User: The target is an HTH LytTR-type domain-containing protein from Clostridia: MNEEKYIPIICGKETAKVRVSDVVMVMKDKRKLRIVTDEKEYDFYERMEHVEPLLDSRFFCCLKGCYINLEKVISMTDQTIYFDNGFTFGLGRQNFIKTRQRYKLYLKKTAIR

My starting nanobody is: EVQLVESGGGLVQPGGSLRLSCAASGFTSFDYIMSWVRQAPGKGLEWVATIDGQSRYTDYVDSVKGRFTISRDNAKKSLYLQMNSLRAEDTAVYYCAKLYYRDGELAISYRGQGTLVTVSS

Folding the sequences together gives this model.
Amino acid sequence: MNEEKYIPIICGKETAKVRVSDVVMVMKDKRKLRIVTDEKEYDFYERMEHVEPLLDSRFFCCLKGCYINLEKVISMTDQTIYFDNGFTFGLGRQNFIKTRQRYKLYLKKTAIR
Amino acid sequence: EVQLVESGGGLVQPGGSLRLSCAASGFTSFDYIMSWVRQAPGKGLEWVATIDGQSRYTDYVDSVKGRFTISRDNAKKSLYLQMNSLRAEDTAVYYCAKLYYRDGELAISYRGQGTLVTVSS
């Protein structure tokens, strides 16, 4: 039985929740967090330290202040990550190599279905 | 809400050039796979060109290779199609499209209303 987790979004006049499984990327942007999901993006005041405990083993810190959901990755090539919602994200060489190694491990684990 | 608005179409003679623009709104960052697609009178949609969010990969339908160039400016949230050496068969409504993956294949999430390009003597 799977337990669903949510990231609460509390910003001024808006209160919402985002299913963790729908998240593509969580990125720190100064004093705000940017959360990219399949359908929309959220940009709100929050600390990464409050969100990190909600992220599970599908997420990987691909560079400082940025977590990606490996389940949402379609491919990685030419220092670019391609996600299933069409989002793309560029990494420096070192971070790309590390992230691709982690993605390969993720793929090996999920290949046994 | 995502909105895509194309412009730059018009009437041009064979061999002429046009530059199409697409202005996007509703994105926090404009790092999505984007395409131009076109629809000739009485025909279905035809894929023309694709560019990734980092401008590291582009691809074109064979009939436009060497004549058309897709480009983008993510700071302006804009997509472009430079069309050179235009031919009568390039006559179509051209659409800017945001793509996503469905069952391992690219599909259209959103497209604009289109801009008409007519290539005629």
């Amino acid at each position: 039985m799977n337990e669903e987790k949510y990231i609460p979004i509390i910003c001024g006049k808006e209160t919402a929740k985002v299913r963790v499984s729908d998240v593509v990327m969580v990125m720190k942007d100064k004093r705000k967090l940017r959360i990219v999901t399949d359908e929309k993006e959220y940009d709100f005041y929050e600390r990464m330290e409050h969100v990190e405990p909600l992220l599970d083993s599908r997420f990987f810190c691909c560079l400082k202040g940025c977590y990606i959901n490996l389940e949402k990755v379609i491919s990685m090539t030419d220092q670019t990550i391609y996600f299933d919602n069409g989002f793309t994200f560029g990494l420096g060489r070192q971070n790309f190599i590390k992230t691709r190694q982690r993605y390969k491990l993720y793929l090996k684990k999920t290949a046994i279905r | 809400e995502v909105q895509l608005v194309e412009s730059g179409g018009g009437l041009v003679q064979p061999g002429g050039s046009l530059r199409l623009s697409c202005a996007a709104s509703g994105f926090t960052s404009f790092d999505y796979i984007m395409s131009w697609v076109r629809q000739a009178p009485g025909k279905g949609l035809e894929w023309v060109a694709t560019i990734d969010g980092q401008s590291r990969y582009t691809d074109y339908v064979d009939s436009v290779k060497g004549r058309f160039t897709i480009s983008r400016d993510n700071a302006k949230k804009s997509l472009y199609l430079q069309m050179n050496s235009l031919r009568a068969e390039d006559t179509a409504v051209y659409y800017c499209a945001k793509l996503y993956y469905r069952d391992g294949e690219l599909a259209i999430s959103y497209r604009g209303q289109g801009t008409l390009v007519t290539v005629s003597s």

How does it sit on the target?

Expert: Every structure and binding effect here is a model's prediction, with no experiment behind it. Numbering runs sequentially along each chain, without an antibody scheme.

In CDR1, Asp31 and Ile33 pair backbone to backbone with target Thr88 and Gly86, while Thr28 and Tyr32 hydrogen-bond to target Glu41. CDR2 meets the target around Asp78, Tyr82 and Thr88, and CDR3 covers its Asp84 and Asn85 loop.

User: What happens to binding with asparagine in place of binder Gly53?

Expert: The glycine's backbone hydrogen-bonds to target Thr88. Predicted binding gets far weaker, and the variant cannot be placed reliably. There may be too little room for a side chain.

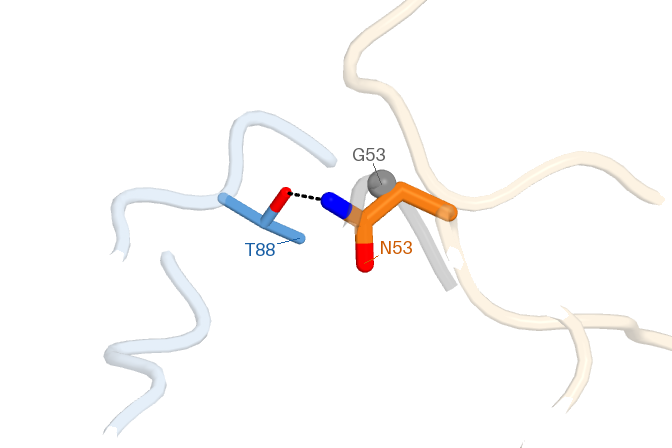
Asparagine (orange) in place of Gly53 (gray), with target Thr88 (blue). Here and below, any dashes link polar atoms that lie close in one sampled model; the description keeps to bonds found in a majority of the models.

User: Assume phenylalanine in place of binder Tyr32. Is binding predicted to drop?

Expert: The tyrosine hydrogen-bonds to target Glu41 and rests against Gly86 and Phe87. Binding is predicted to drop sharply. No dependable pose emerges, but phenylalanine lacks only the hydroxyl, suggesting that the bond to Glu41 matters.

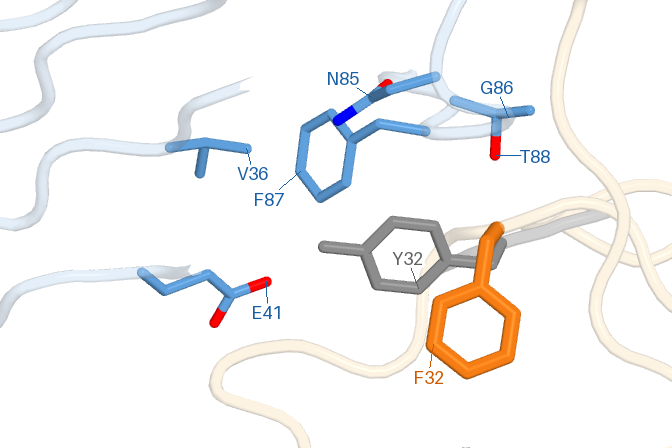
Phenylalanine in place of Tyr32, overlaid on the parent's pose, with target Glu41, Gly86 and Phe87.

User: Is tyrosine in place of binder Leu99 expected to keep, gain or lose binding?

Expert: The leucine only grazes target Asn85 and Gly86. The variant is expected to lose binding, and its placement is uncertain. Such faint contacts don't explain the loss, though a bulky ring might disturb CDR3.

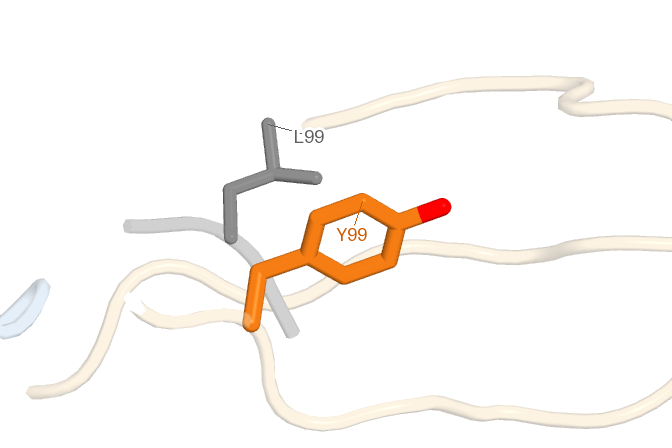
Tyrosine in place of Leu99, with no target residue close enough to draw.

User: Is threonine in place of binder Gln54 worth pursuing?

Expert: The glutamine lies against target Thr80 and Gly90. Threonine is predicted to bind worse, so no. Without a trustworthy pose, the cause stays open.

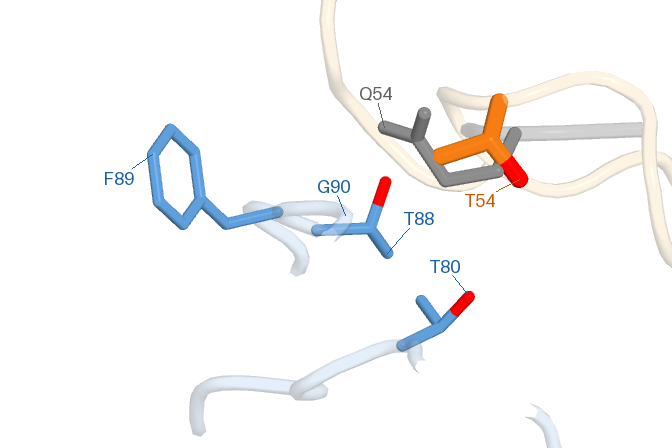
Threonine in place of Gln54, with target Thr80, Thr88 and Gly90.

User: My next step is lysine in place of binder Arg56. What happens to binding?

Expert: The arginine hydrogen-bonds to the backbone of target Asp78. Predicted binding stays about level. Lysine makes the same bond, so either donor seems adequate. The starting design remains the parent.

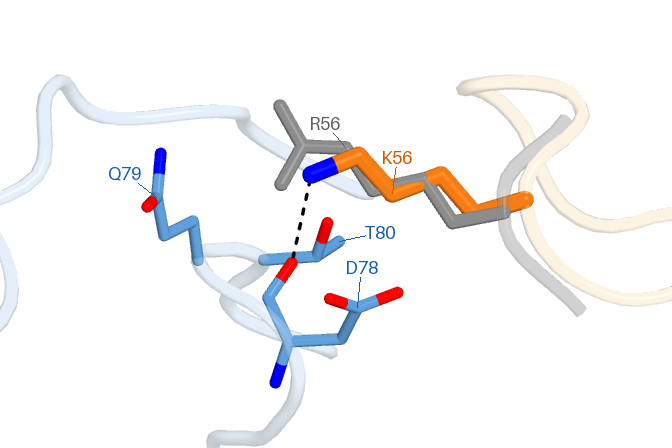
Lysine in place of Arg56, with target Asp78, Gln79 and Thr80.

User: What if we go with lysine in place of binder Tyr100?

Expert: The tyrosine leans on target Asn85. Predicted binding improves, and this becomes the parent. Lysine touches the same residue, so the contacts don't explain the gain. Its positive charge may suit the target's nearby Glu39 and Asp84.

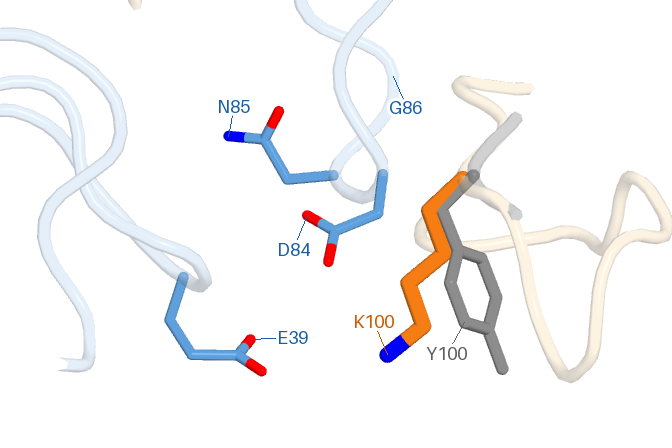
Lysine in place of Tyr100, with target Glu39, Asp84 and Asn85.

User: Assume isoleucine in place of binder Thr28. Does predicted binding drop?

Expert: The threonine touches target Arg34 and Glu41, bonding to the latter through both backbone and side chain. Binding is predicted to rise, and the substitution is carried forward. Isoleucine gives up those bonds but extends its contact to target Tyr42 and Asp43, while binder Ser29 gains a hydrogen bond to Glu41. Broader packing, with a neighbour taking over the polar role, probably accounts for the gain.

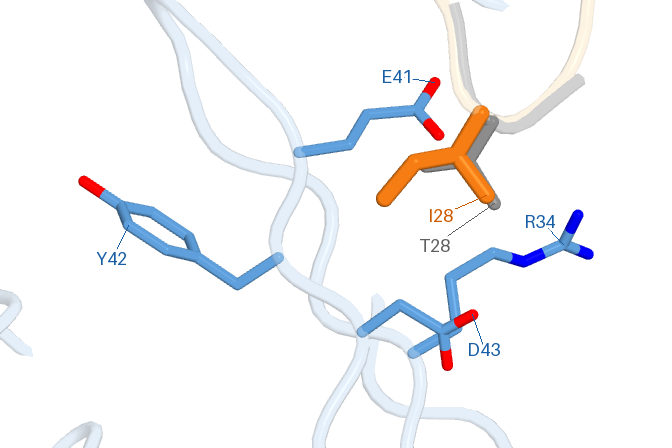
Isoleucine in place of Thr28, with target Arg34, Glu41, Tyr42 and Asp43.

User: Would threonine in place of binder Ile33 keep, gain or lose binding?

Expert: In this parent, the isoleucine pairs with the backbone of target Gly86 and fits against that residue and Thr88. A large loss is expected. Threonine keeps the backbone bond but loses the packing, and binder Ser29 loses its bonds to target Glu41. Nonpolar bulk here may steady the whole of CDR1.

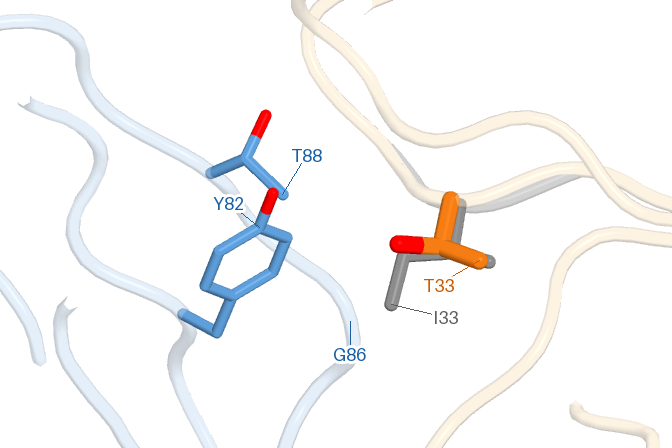
Threonine in place of Ile33, with target Tyr82, Gly86 and Thr88.

User: Is asparagine in place of binder Tyr32 worth pursuing?

Expert: The tyrosine still bonds to target Glu41 and nestles against Glu41, Gly86 and Phe87. Asparagine is predicted to bind far worse, with no reliable pose. Taken with phenylalanine, this suggests the site needs both the ring's reach and its hydroxyl.

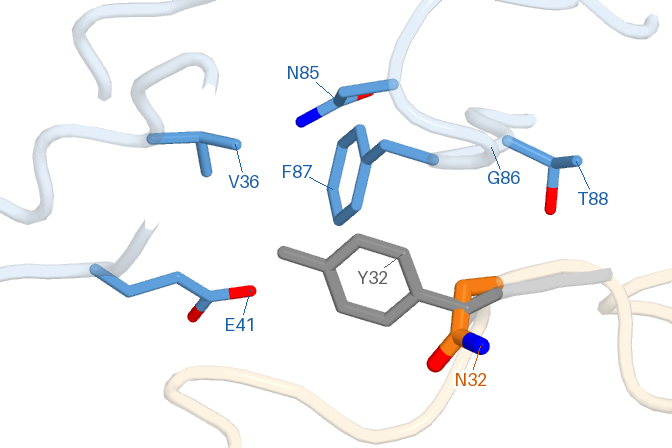
Asparagine in place of Tyr32, overlaid on the parent's pose, with target Glu41, Gly86 and Phe87.

User: I'm planning serine in place of binder Gln54. What happens to binding?

Expert: In this parent, the glutamine hydrogen-bonds to target Thr88. Computed binding decreases. Serine only brushes target Thr80 and Thr88, and binder Ser29 loses its backbone bond to target Glu41. Either change might contribute, but neither is clearly the cause.

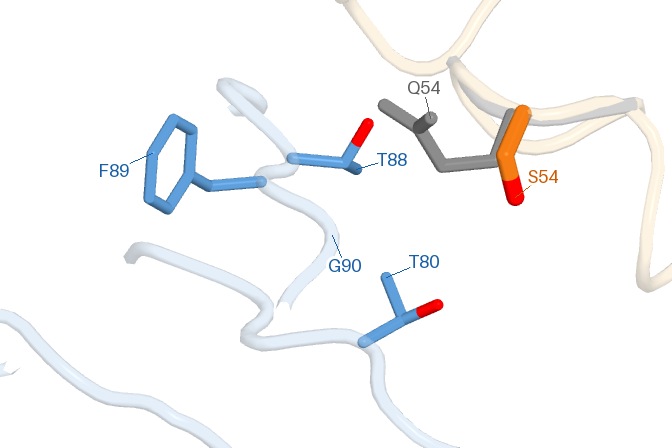
Serine in place of Gln54, with target Thr80 and Thr88.

User: What happens with proline in place of binder Ile28?

Expert: The isoleucine spans target Arg34, Glu41, Tyr42 and Asp43. Modelled binding gets weaker. Proline reaches only Glu41, so its compact ring probably covers too little of this strand surface.

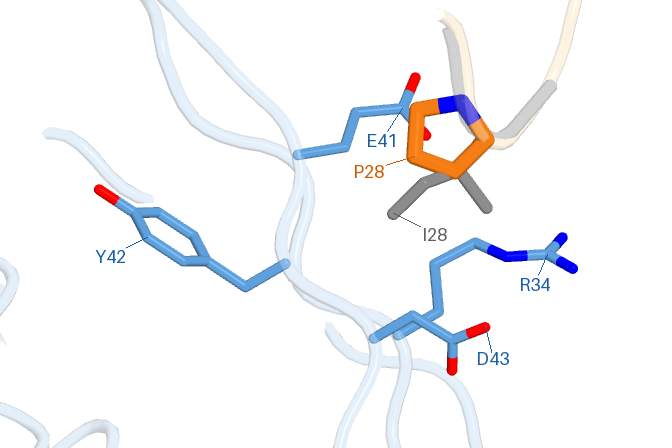
Proline in place of Ile28, with target Arg34, Glu41, Tyr42 and Asp43.

User: Suppose we put asparagine in place of binder Arg56. Is a drop predicted?

Expert: The arginine now bonds to target Thr80 as well as the Asp78 backbone. Binding is predicted to stay roughly level. Asparagine keeps only the Thr80 bond, suggesting the other is dispensable. The parent retains arginine.

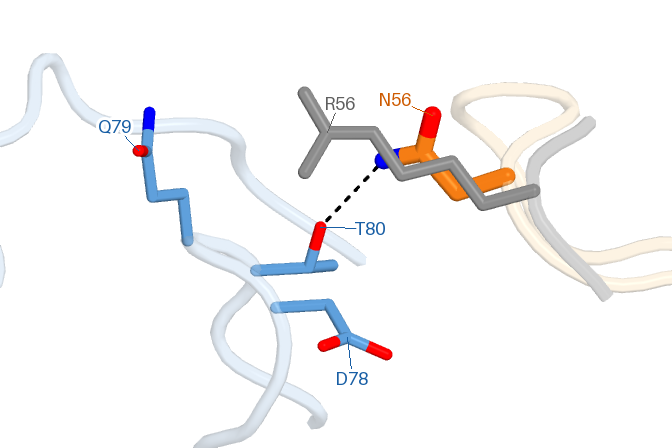
Asparagine in place of Arg56, with target Asp78, Gln79 and Thr80.

User: Should leucine in place of binder Asp31 keep, gain or lose binding?

Expert: The aspartate sits against target Phe87 while its backbone bonds to Thr88. The variant is expected to gain binding and becomes the parent. Those contacts persist, and binder Arg56 adds a bond to the backbone of target Gln79. A nonpolar side chain plausibly suits the Phe87 ring better than a carboxylate does.

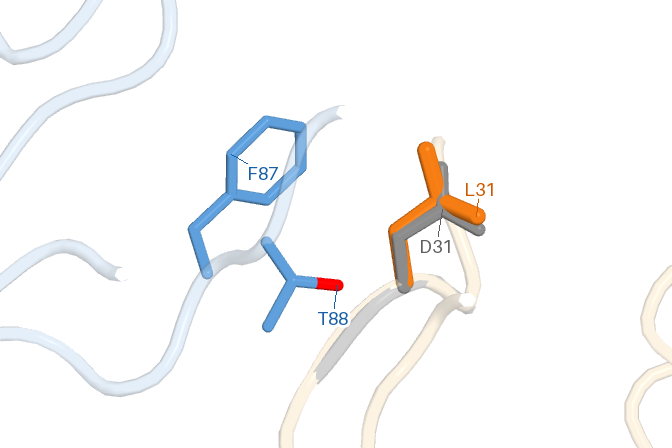
Leucine in place of Asp31, with target Phe87 and Thr88.

User: Is serine in place of binder Gly53 a useful step?

Expert: The glycine's backbone still bonds to target Thr88. Serine is predicted to bind far worse. It touches and bonds to Thr88, and binder Ile28 and Tyr57 gain bonds to target Glu41 and Asp78, respectively. However, binder Ser29 loses its bond to target Arg34, Leu31 a backbone bond to target Thr88, and Ile33 its packing against target Gly86. Even a small side chain seems to push CDR1 out of position.

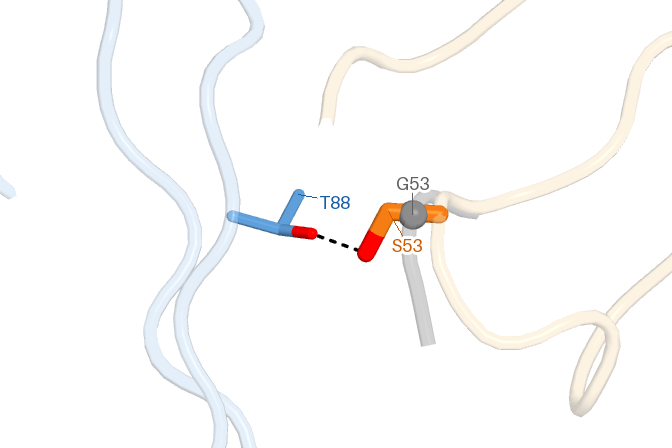
Serine in place of Gly53, with target Thr88.

User: I'm planning lysine in place of binder Leu31. What does binding do?

Expert: The leucine contacts target Phe87, with its backbone bonded to Thr88. Predicted binding decreases. Lysine preserves these contacts, and binder Ile28 and Gln54 even gain bonds to target Glu41 and Thr88, respectively, so the contacts don't explain it. As with aspartate, a charge beside Phe87 may be less favorable.

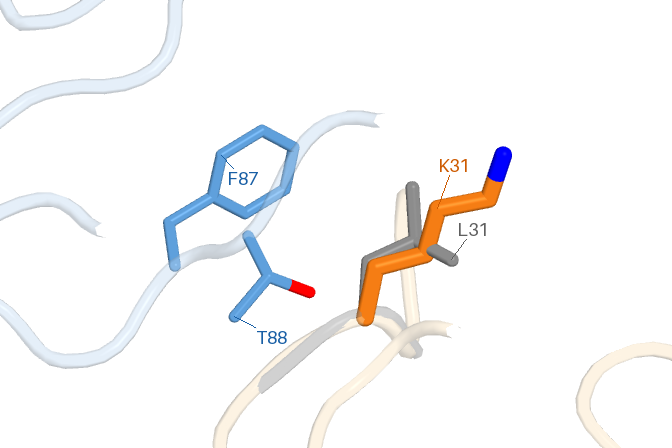
Lysine in place of Leu31, with target Phe87 and Thr88.

User: What if we go with arginine in place of binder Glu105?

Expert: The glutamate has no lasting contact with the target. Predicted binding is roughly unchanged, and the parent stays. Arginine makes no lasting contact either, which probably explains the indifference. Binder Arg56 loses its bonds to target Gln79 and Thr80 at no apparent cost.

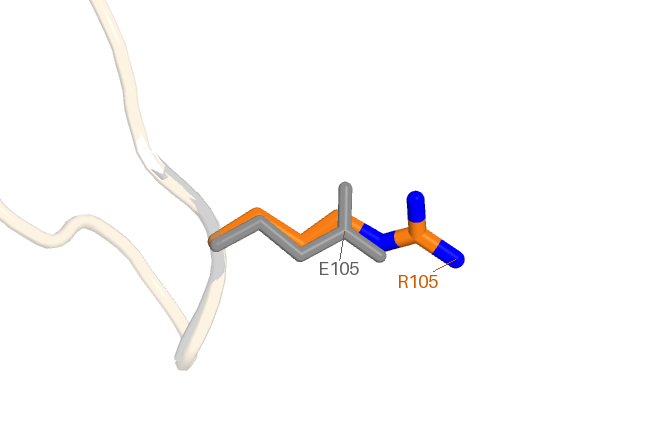
Arginine in place of Glu105, with no target residue close enough to draw.

User: Assume glycine in place of binder Gln54. Is binding predicted to fall?

Expert: Here the glutamine lies along target Thr80, Phe89 and Gly90. Binding is predicted to stay about level, so the parent stands. Glycine merely skims target Thr88, and binder Arg56 again loses its bonds to target Gln79 and Thr80. Lost glutamine contacts therefore seem insufficient to explain the serine and threonine results. Short hydroxyl side chains may suit this loop poorly, though the parents differ.

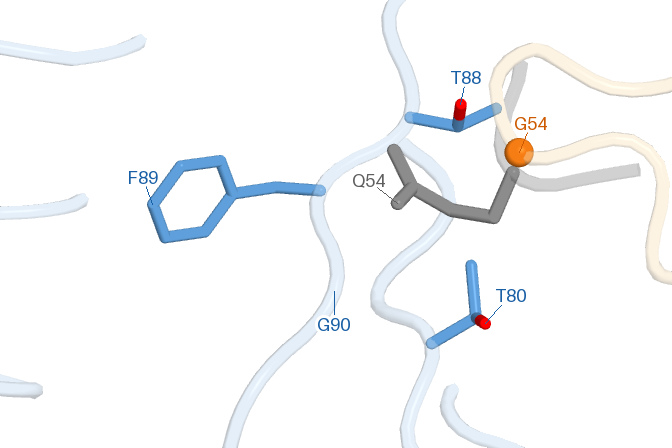
Glycine in place of Gln54, with target Thr80, Thr88, Phe89 and Gly90.

User: Which design comes out best?

Expert: The one combining Ile28, Leu31 and Lys100, which is predicted to bind far better than the start, with a confidently modelled interface: EVQLVESGGGLVQPGGSLRLSCAASGFISFLYIMSWVRQAPGKGLEWVATIDGQSRYTDYVDSVKGRFTISRDNAKKSLYLQMNSLRAEDTAVYYCAKLKYRDGELAISYRGQGTLVTVSS

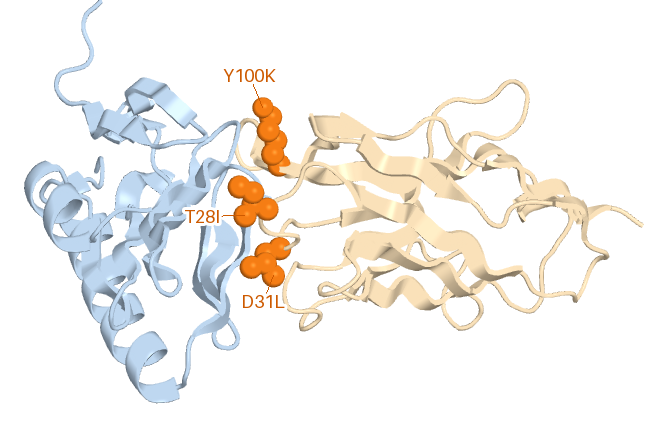
The final complex, with the target pale blue, the binder pale orange and the substituted side chains as orange spheres.

User: What does this target want from a binder?

Expert: The predictions favor a CDR1 whose backbone pairs with target Gly86 and Thr88, supported by nonpolar side chains: Ile28 across target Arg34 and Glu41 to Asp43, Leu31 against target Phe87, and Ile33 against target Gly86 and Thr88. They also favor binder Tyr32 for reaching target Glu41, glycine at 53, and lysine over tyrosine at 100. Binder Asp52, Lys98 and Tyr101 bond to target Tyr82, Asn85 and Asp84, respectively, but no step tests them.

Binder positions 56 and 105 tolerate the substitutions tried, and 54 accepts glutamine or glycine. The predictions most strongly disfavor replacing Tyr32, adding a side chain at 53 or putting threonine at 33. They also count against proline at 28, a charge at 31, serine or threonine at 54, and tyrosine at 99.